# Fitting a nanobody to succinate dehydrogenase assembly factor 2

How do you cover a patch of leucines and aromatic rings without stranding the acidic side chains among them? That is the problem posed by this site, built from helices and loops, on mitochondrial succinate dehydrogenase assembly factor 2 from *Schizosaccharomyces pombe*. All structures and outcomes here are computed rather than measured.

Target: EHTKGDLKRVNRSYETRDAMLARLKYQSRKRGILETDLLLSNFAKDQIDKYPVSLLREYDQLLDEPDWDILYWCSGEREAPEKWKSSQVFKELSKYCRSQRNHTLRMPELF

Starting nanobody: QVQLVETGGGLVQPGGSLRLSCTASGFSISRYNMHWVRQAPGKGLEWLSSISAFFGIISYADSVKGRFTISRDNAKNTLYLQMNSLQPDDTAVYFCARSDPRRGYSAIDYWGQGTQVTVSS

Backbone model:
Amino acid sequence: EHTKGDLKRVNRSYETRDAMLARLKYQSRKRGILETDLLLSNFAKDQIDKYPVSLLREYDQLLDEPDWDILYWCSGEREAPEKWKSSQVFKELSKYCRSQRNHTLRMPELF
Amino acid sequence: QVQLVETGGGLVQPGGSLRLSCTASGFSISRYNMHWVRQAPGKGLEWLSSISAFFGIISYADSVKGRFTISRDNAKNTLYLQMNSLQPDDTAVYFCARSDPRRGYSAIDYWGQGTQVTVSS
Repeated sequence: EHTKGDLKRVNRSYETRDAMLARLKYQSRKRGILETDLLLSNFAKDQIDKYPVSLLREYDQLLDEPDWDILYWCSGEREAPEKWKSSQVFKELSKYCRSQRNHTLRMPELF
Repeated sequence: QVQLVETGGGLVQPGGSLRLSCTASGFSISRYNMHWVRQAPGKGLEWLSSISAFFGIISYADSVKGRFTISRDNAKNTLYLQMNSLQPDDTAVYFCARSDPRRGYSAIDYWGQGTQVTVSS
């Protein structure tokens, strides 16, 4: 309906924590690349429910990065920018991805 | 020169097991999504399993979950499919395939020639 870019920024001034959480879970499963669809959807399912708003906002920013960059940084094949090296959410995502190495994942159910 | 060569097919009785191998050359399997796909006589292609490029994340079709196991040995540049509890419906030519992890789903660019698996009493 609306593009996720500008309208997303306009609408966020009224976004509740529960709405943000739901949106982030949806966005985590709609990457379009096999590996990030599986990793991000399961990370969001498993780990972000109890994040305070500050960490949810940090995750929101991470999801704006290209999926290739996320994969290269999390795997350690490329050094992450300083912005992400100190990020709690990035550290937790990186740890999660490595913990899932060679494991089986499936797209989680919504809800 | 990208090449994928499947081996390990054959005739097996119902309930039996087979292990397929796919040896890759011309590229590193650790850099691509790798897949097993089969084609039963007179039918279309059926995706079975994948292992992803970066973290080796594994997925299965419901039809083979619990019976088939994908794995890879990056040092040998070889992909495997362990197939247990085989049934006549599993009779097919089995293909190893790769896809570019930078593109969307099902962007397979190279296939092997396939190996025949026949499950018959």

Numbering runs sequentially along each chain, not by an antibody scheme. Each mutant is made from, and compared with, the best design so far, called the reference.

## p.Arg102Pro

The binder's Arg102, in CDR3, rests against target Trp68. Does proline help, hurt or do neither?

Neither, by prediction, so arginine stays. Proline keeps the Trp68 contact and adds target Ile33, while binder Tyr105 leaves target Leu34, possibly an even trade.

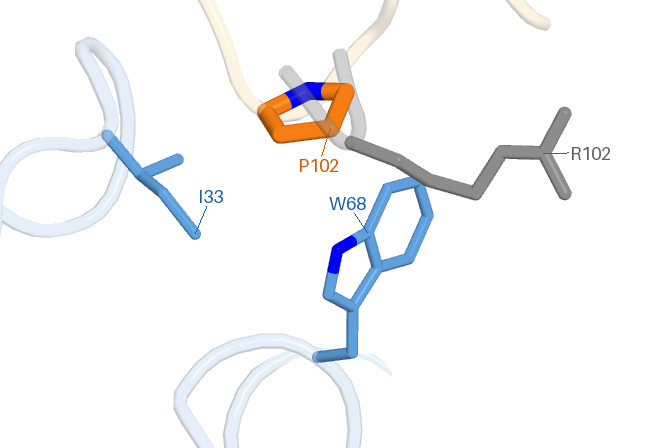
p.Arg102Pro, with the old side chain in gray, the new in orange, and target Ile33 and Trp68 in blue. These views use one predicted model apiece and draw its polar contacts as dashes; the description keeps to bonds found in a majority of the models.

## p.Arg31His

In CDR1, binder Arg31 forms a salt bridge with target Glu77. Is histidine a neutral change?

No, it is predicted to be detrimental and is dropped. The bridge becomes a hydrogen bond, and CDR2 contacts shift. A mostly uncharged histidine probably suits the carboxylate less well.

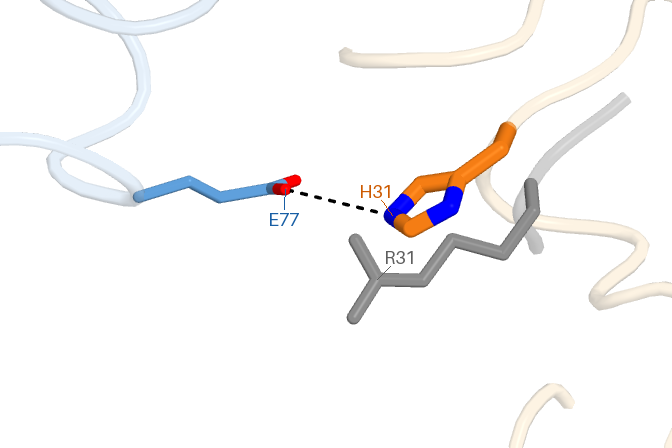
p.Arg31His beside target Glu77.

## p.Tyr105His

The binder's CDR3 Tyr105 lies against target Ile33, Leu34 and Asp37, hydrogen-bonding to the last. What does histidine do to complex formation?

It is predicted to change little, and tyrosine remains. Histidine keeps the Asp37 bond and adds one to the Leu34 backbone, perhaps offsetting the lost packing.

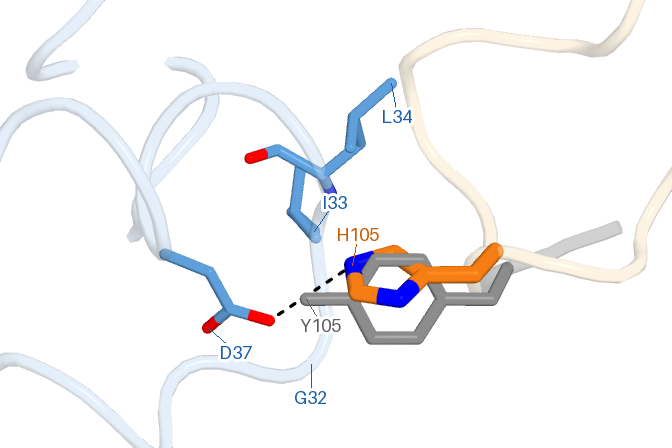
p.Tyr105His with target Gly32, Ile33, Leu34 and Asp37.

## p.Ile58Met/p.Ser106Leu

Binder Ile58, in CDR2, pairs its backbone with target His103 and Leu105 and touches Thr104. Binder Ser106, in CDR3, has no lasting target contact. Any benefit from methionine and leucine, respectively?

Yes, a predicted benefit, and this mutant becomes the reference. Met58 additionally packs against target Asn102 and His103, while Leu106 finds no steady partner. This pair alone cannot assign the credit.

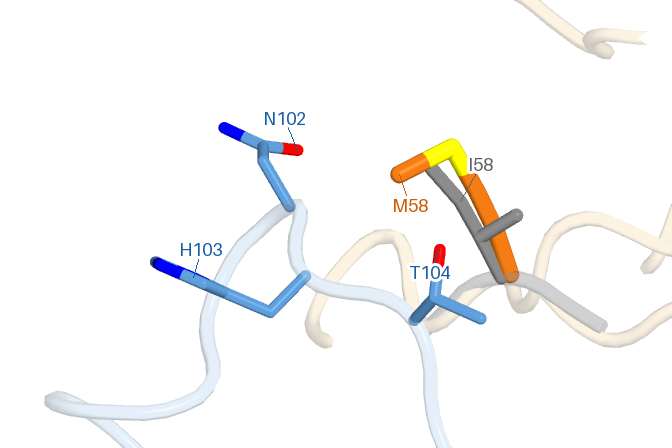
p.Ile58Met alongside target Asn102, His103 and Thr104.

## p.Met58Ile

Binder Met58 spans target Asn102, His103 and Thr104. Is restoring isoleucine, with binder Leu106 retained, an improvement?

No, it is a predicted step backward, so methionine stays. Backbone pairing survives, but this residue's packing shrinks to Thr104, and framework contacts shift. The reversal isolates a contribution from methionine, probably through its longer reach.

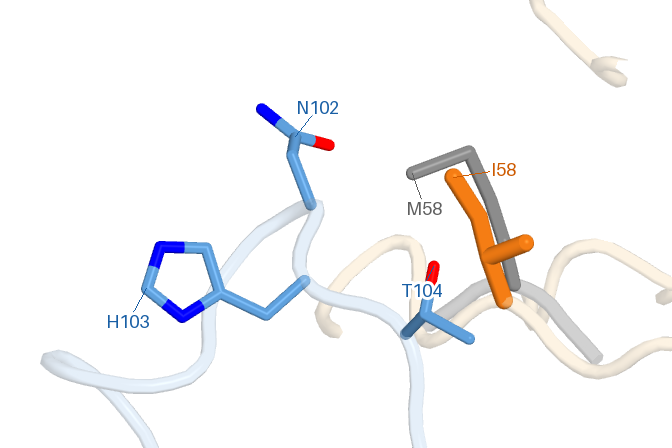
p.Met58Ile alongside target Asn102, His103 and Thr104.

## p.Ile57Trp

The binder's CDR2 Ile57 nestles among target Leu38, Leu39, Gln100 and Leu105. Would tryptophan mature affinity?

No, predicted affinity erodes sharply, and isoleucine is kept. The mutant cannot be placed reliably on the target, so there are no contacts to interpret. The double ring may simply be too large.

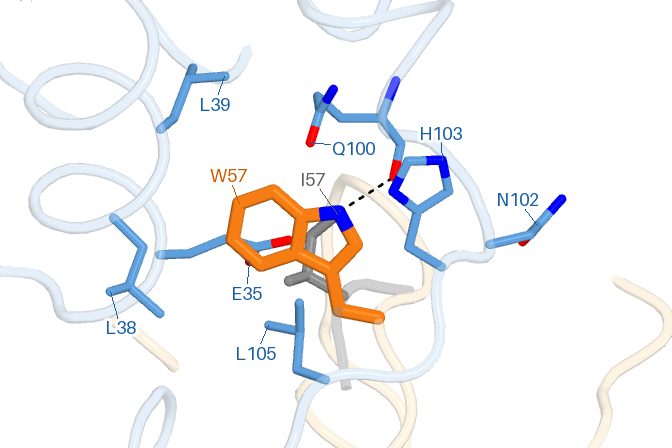
p.Ile57Trp among target residues including Leu38, Leu39, Gln100 and Leu105.

## p.Arg102Phe

Binder Arg102 still leans on target Trp68. How does phenylalanine rate: helpful, harmful or neutral?

It is predicted to help greatly and joins the reference. The ring meets both Trp68 and Tyr72 of the target. Proline also removes the charge, without benefit, so aromatic packing is the likelier explanation.

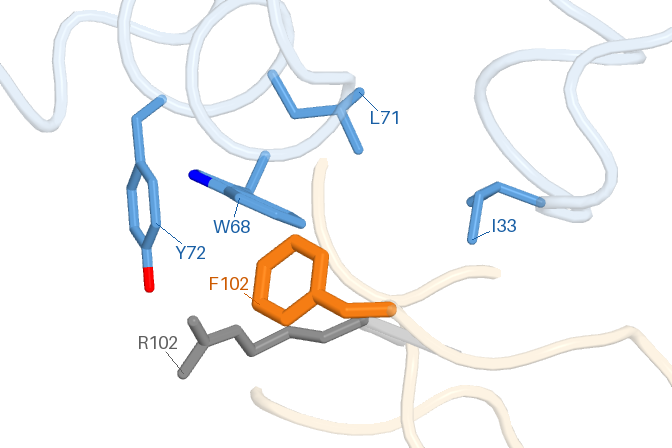
p.Arg102Phe with target Ile33, Trp68, Leu71 and Tyr72.

## p.Ser59Ile

In CDR2, binder Ser59 only grazes target Leu38 and Leu105. Is isoleucine neutral for binding?

No, it is modelled as slightly beneficial and is carried forward. Isoleucine settles against Leu38, plausibly giving that leucine a better partner than a small hydroxyl group.

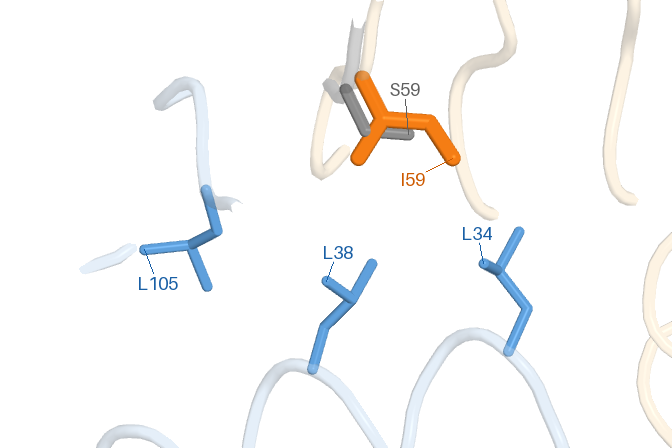
p.Ser59Ile near target Leu34, Leu38 and Leu105.

## p.Ala53Arg

The backbone of binder Ala53, in CDR2, hydrogen-bonds to target Glu35. How does arginine affect complex formation?

The complex is predicted to be slightly favoured, and the reference takes up arginine. The backbone bond persists, and a new salt bridge to target Glu77 probably supplies the gain, although binder Phe55 loses touch with target Leu71.

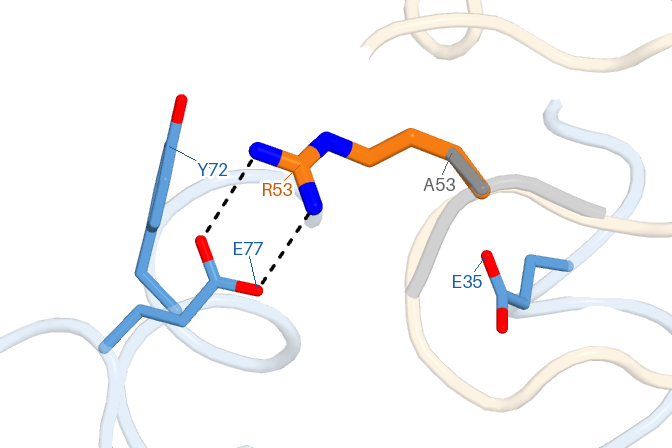
p.Ala53Arg with target Glu35, Tyr72 and Glu77.

## p.Met58Tyr

Binder Met58 now packs against target Asn102 and His103. Is anything gained with tyrosine?

No benefit and no harm are predicted, so methionine remains. Tyrosine preserves those contacts and the backbone pairing, adding target Thr104. Reaching Asn102 and His103, which isoleucine fails to do, may be what matters.

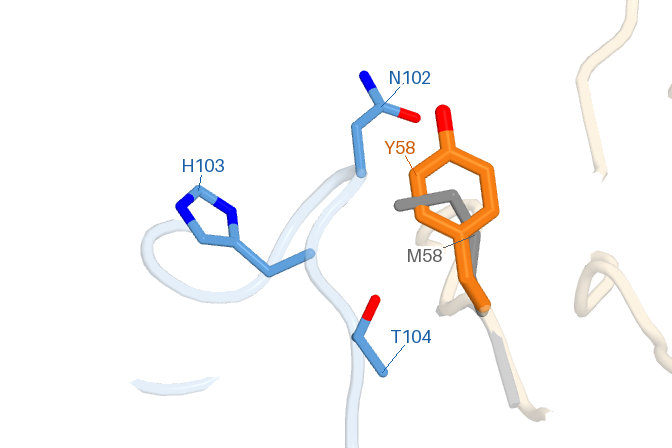
p.Met58Tyr alongside target Asn102, His103 and Thr104.

## p.Ile59Leu

In the current reference, binder Ile59 touches target Leu34, Leu38 and Met107. Does leucine improve on it?

No, the prediction is probably a step backward, and isoleucine stays. Leucine holds both target leucines but misses Met107, suggesting that where the side chain branches matters.

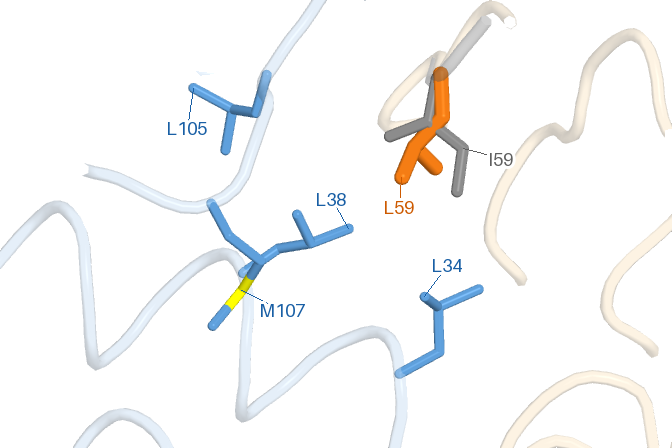
p.Ile59Leu near target Leu34, Leu38, Leu105 and Met107.

## p.Gly56Gln/p.Arg103Ile

The binder's CDR2 Gly56 brushes target Glu35, Asn102 and His103, while its CDR3 Arg103 skims target Gly32 and Ile33. Would glutamine and isoleucine, respectively, count as affinity maturation?

No, computed affinity stays flat, and neither is kept. Gln56 gains packing and a backbone hydrogen bond with target Asn102, while binder Ile103 hardly reaches Ile33. One substitution could be masking the other.

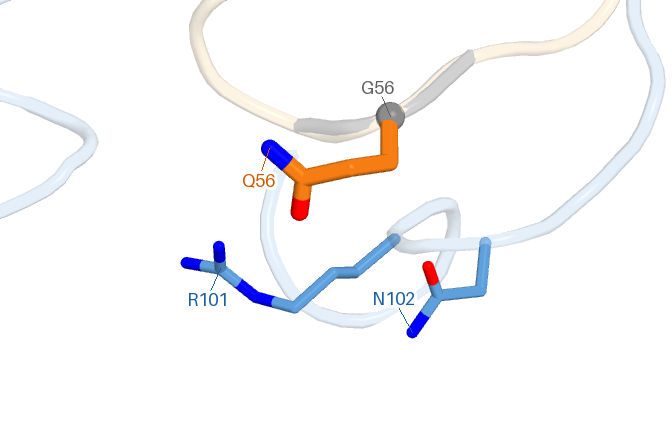
p.Gly56Gln beside target Arg101 and Asn102.

## p.Gly56Ser

Binder Gly56 thus keeps its glancing contacts. Does serine alone help, hurt or make no difference?

It is predicted to hurt badly, so glycine remains. Serine touches target Asn102, but hydrogen bonds disappear from binder Ser52 and Phe55 to target Glu35, and from binder Phe54 to target Arg101. The loop may shift. Size alone is an unlikely cause, since the larger glutamine is tolerated in the double mutant.

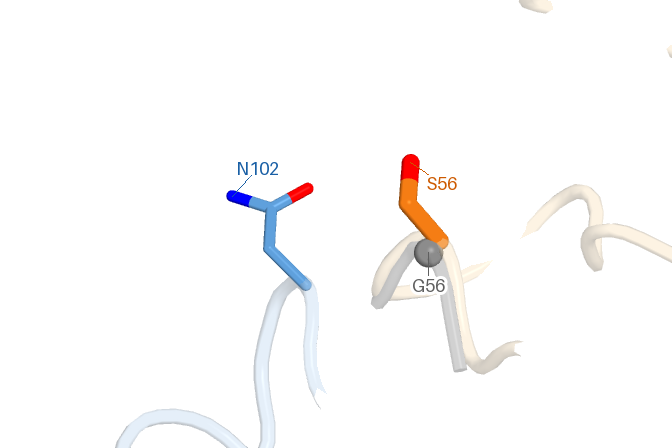
p.Gly56Ser beside target Asn102.

## p.Ser52Arg

Binder Ser52, in CDR2, sits against target Glu35 and hydrogen-bonds to it. Is arginine a neutral replacement?

No, it is computed to be detrimental and is dropped. It forms a salt bridge with Glu35 and touches target Leu34, but the backbones of binder Arg53 and Phe54 lose bonds to target Glu35 and Arg101, respectively. Its bulk probably disturbs the loop.

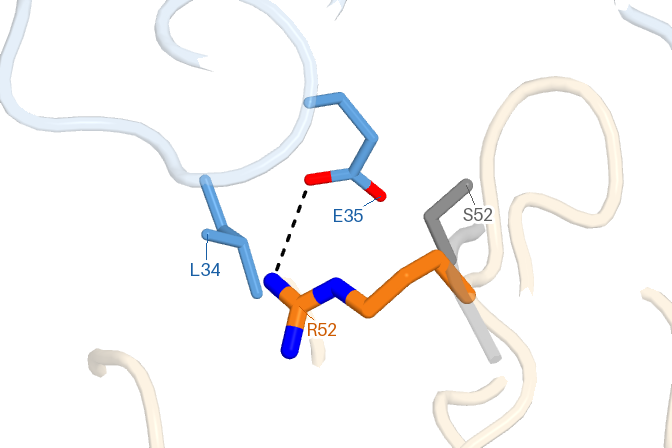
p.Ser52Arg with target Leu34 and Glu35.

## What this target wants

The best design carries p.Ala53Arg/p.Ile58Met/p.Ser59Ile/p.Arg102Phe/p.Ser106Leu. It is predicted to bind far better than the starting nanobody, through a confidently modelled interface.

Final nanobody: QVQLVETGGGLVQPGGSLRLSCTASGFSISRYNMHWVRQAPGKGLEWLSSISRFFGIMIYADSVKGRFTISRDNAKNTLYLQMNSLQPDDTAVYFCARSDPFRGYLAIDYWGQGTQVTVSS

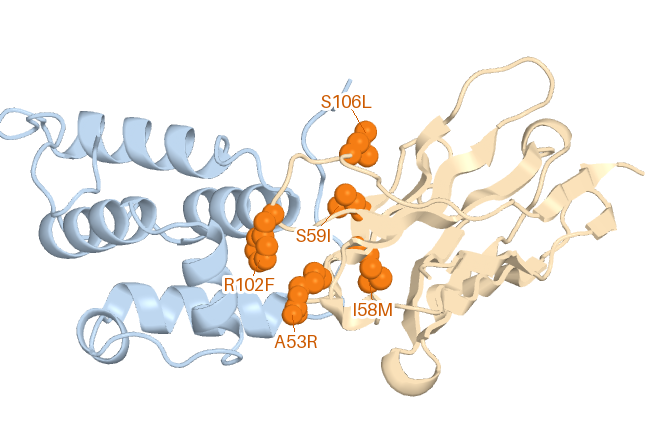
The final complex, with the target pale blue, the binder pale orange and the changed side chains as orange spheres.

The predictions favour an interface carried mainly by CDR2. The binder's small Ser52 and the backbone of residues 53 to 55 hold target Glu35, while binder Phe54, Phe55 and Ile57 cover nearby hydrophobic surface.

Around that core, the binder does best with an aromatic ring at 102, facing target Trp68 and Tyr72, and a long side chain at 58, either methionine or tyrosine. Smaller gains come from isoleucine at binder position 59 and arginine at 53, the latter opposite target Glu77. Binder position 105 accepts tyrosine or histidine, each bonding to target Asp37, and binder Leu106 has no demonstrated role.

In the binder, the predictions argue against tryptophan at 57, serine at 56, arginine at 52, histidine at 31, isoleucine at 58 and probably leucine at 59. They favour added contacts that leave the hydrogen bonds around target Glu35 intact.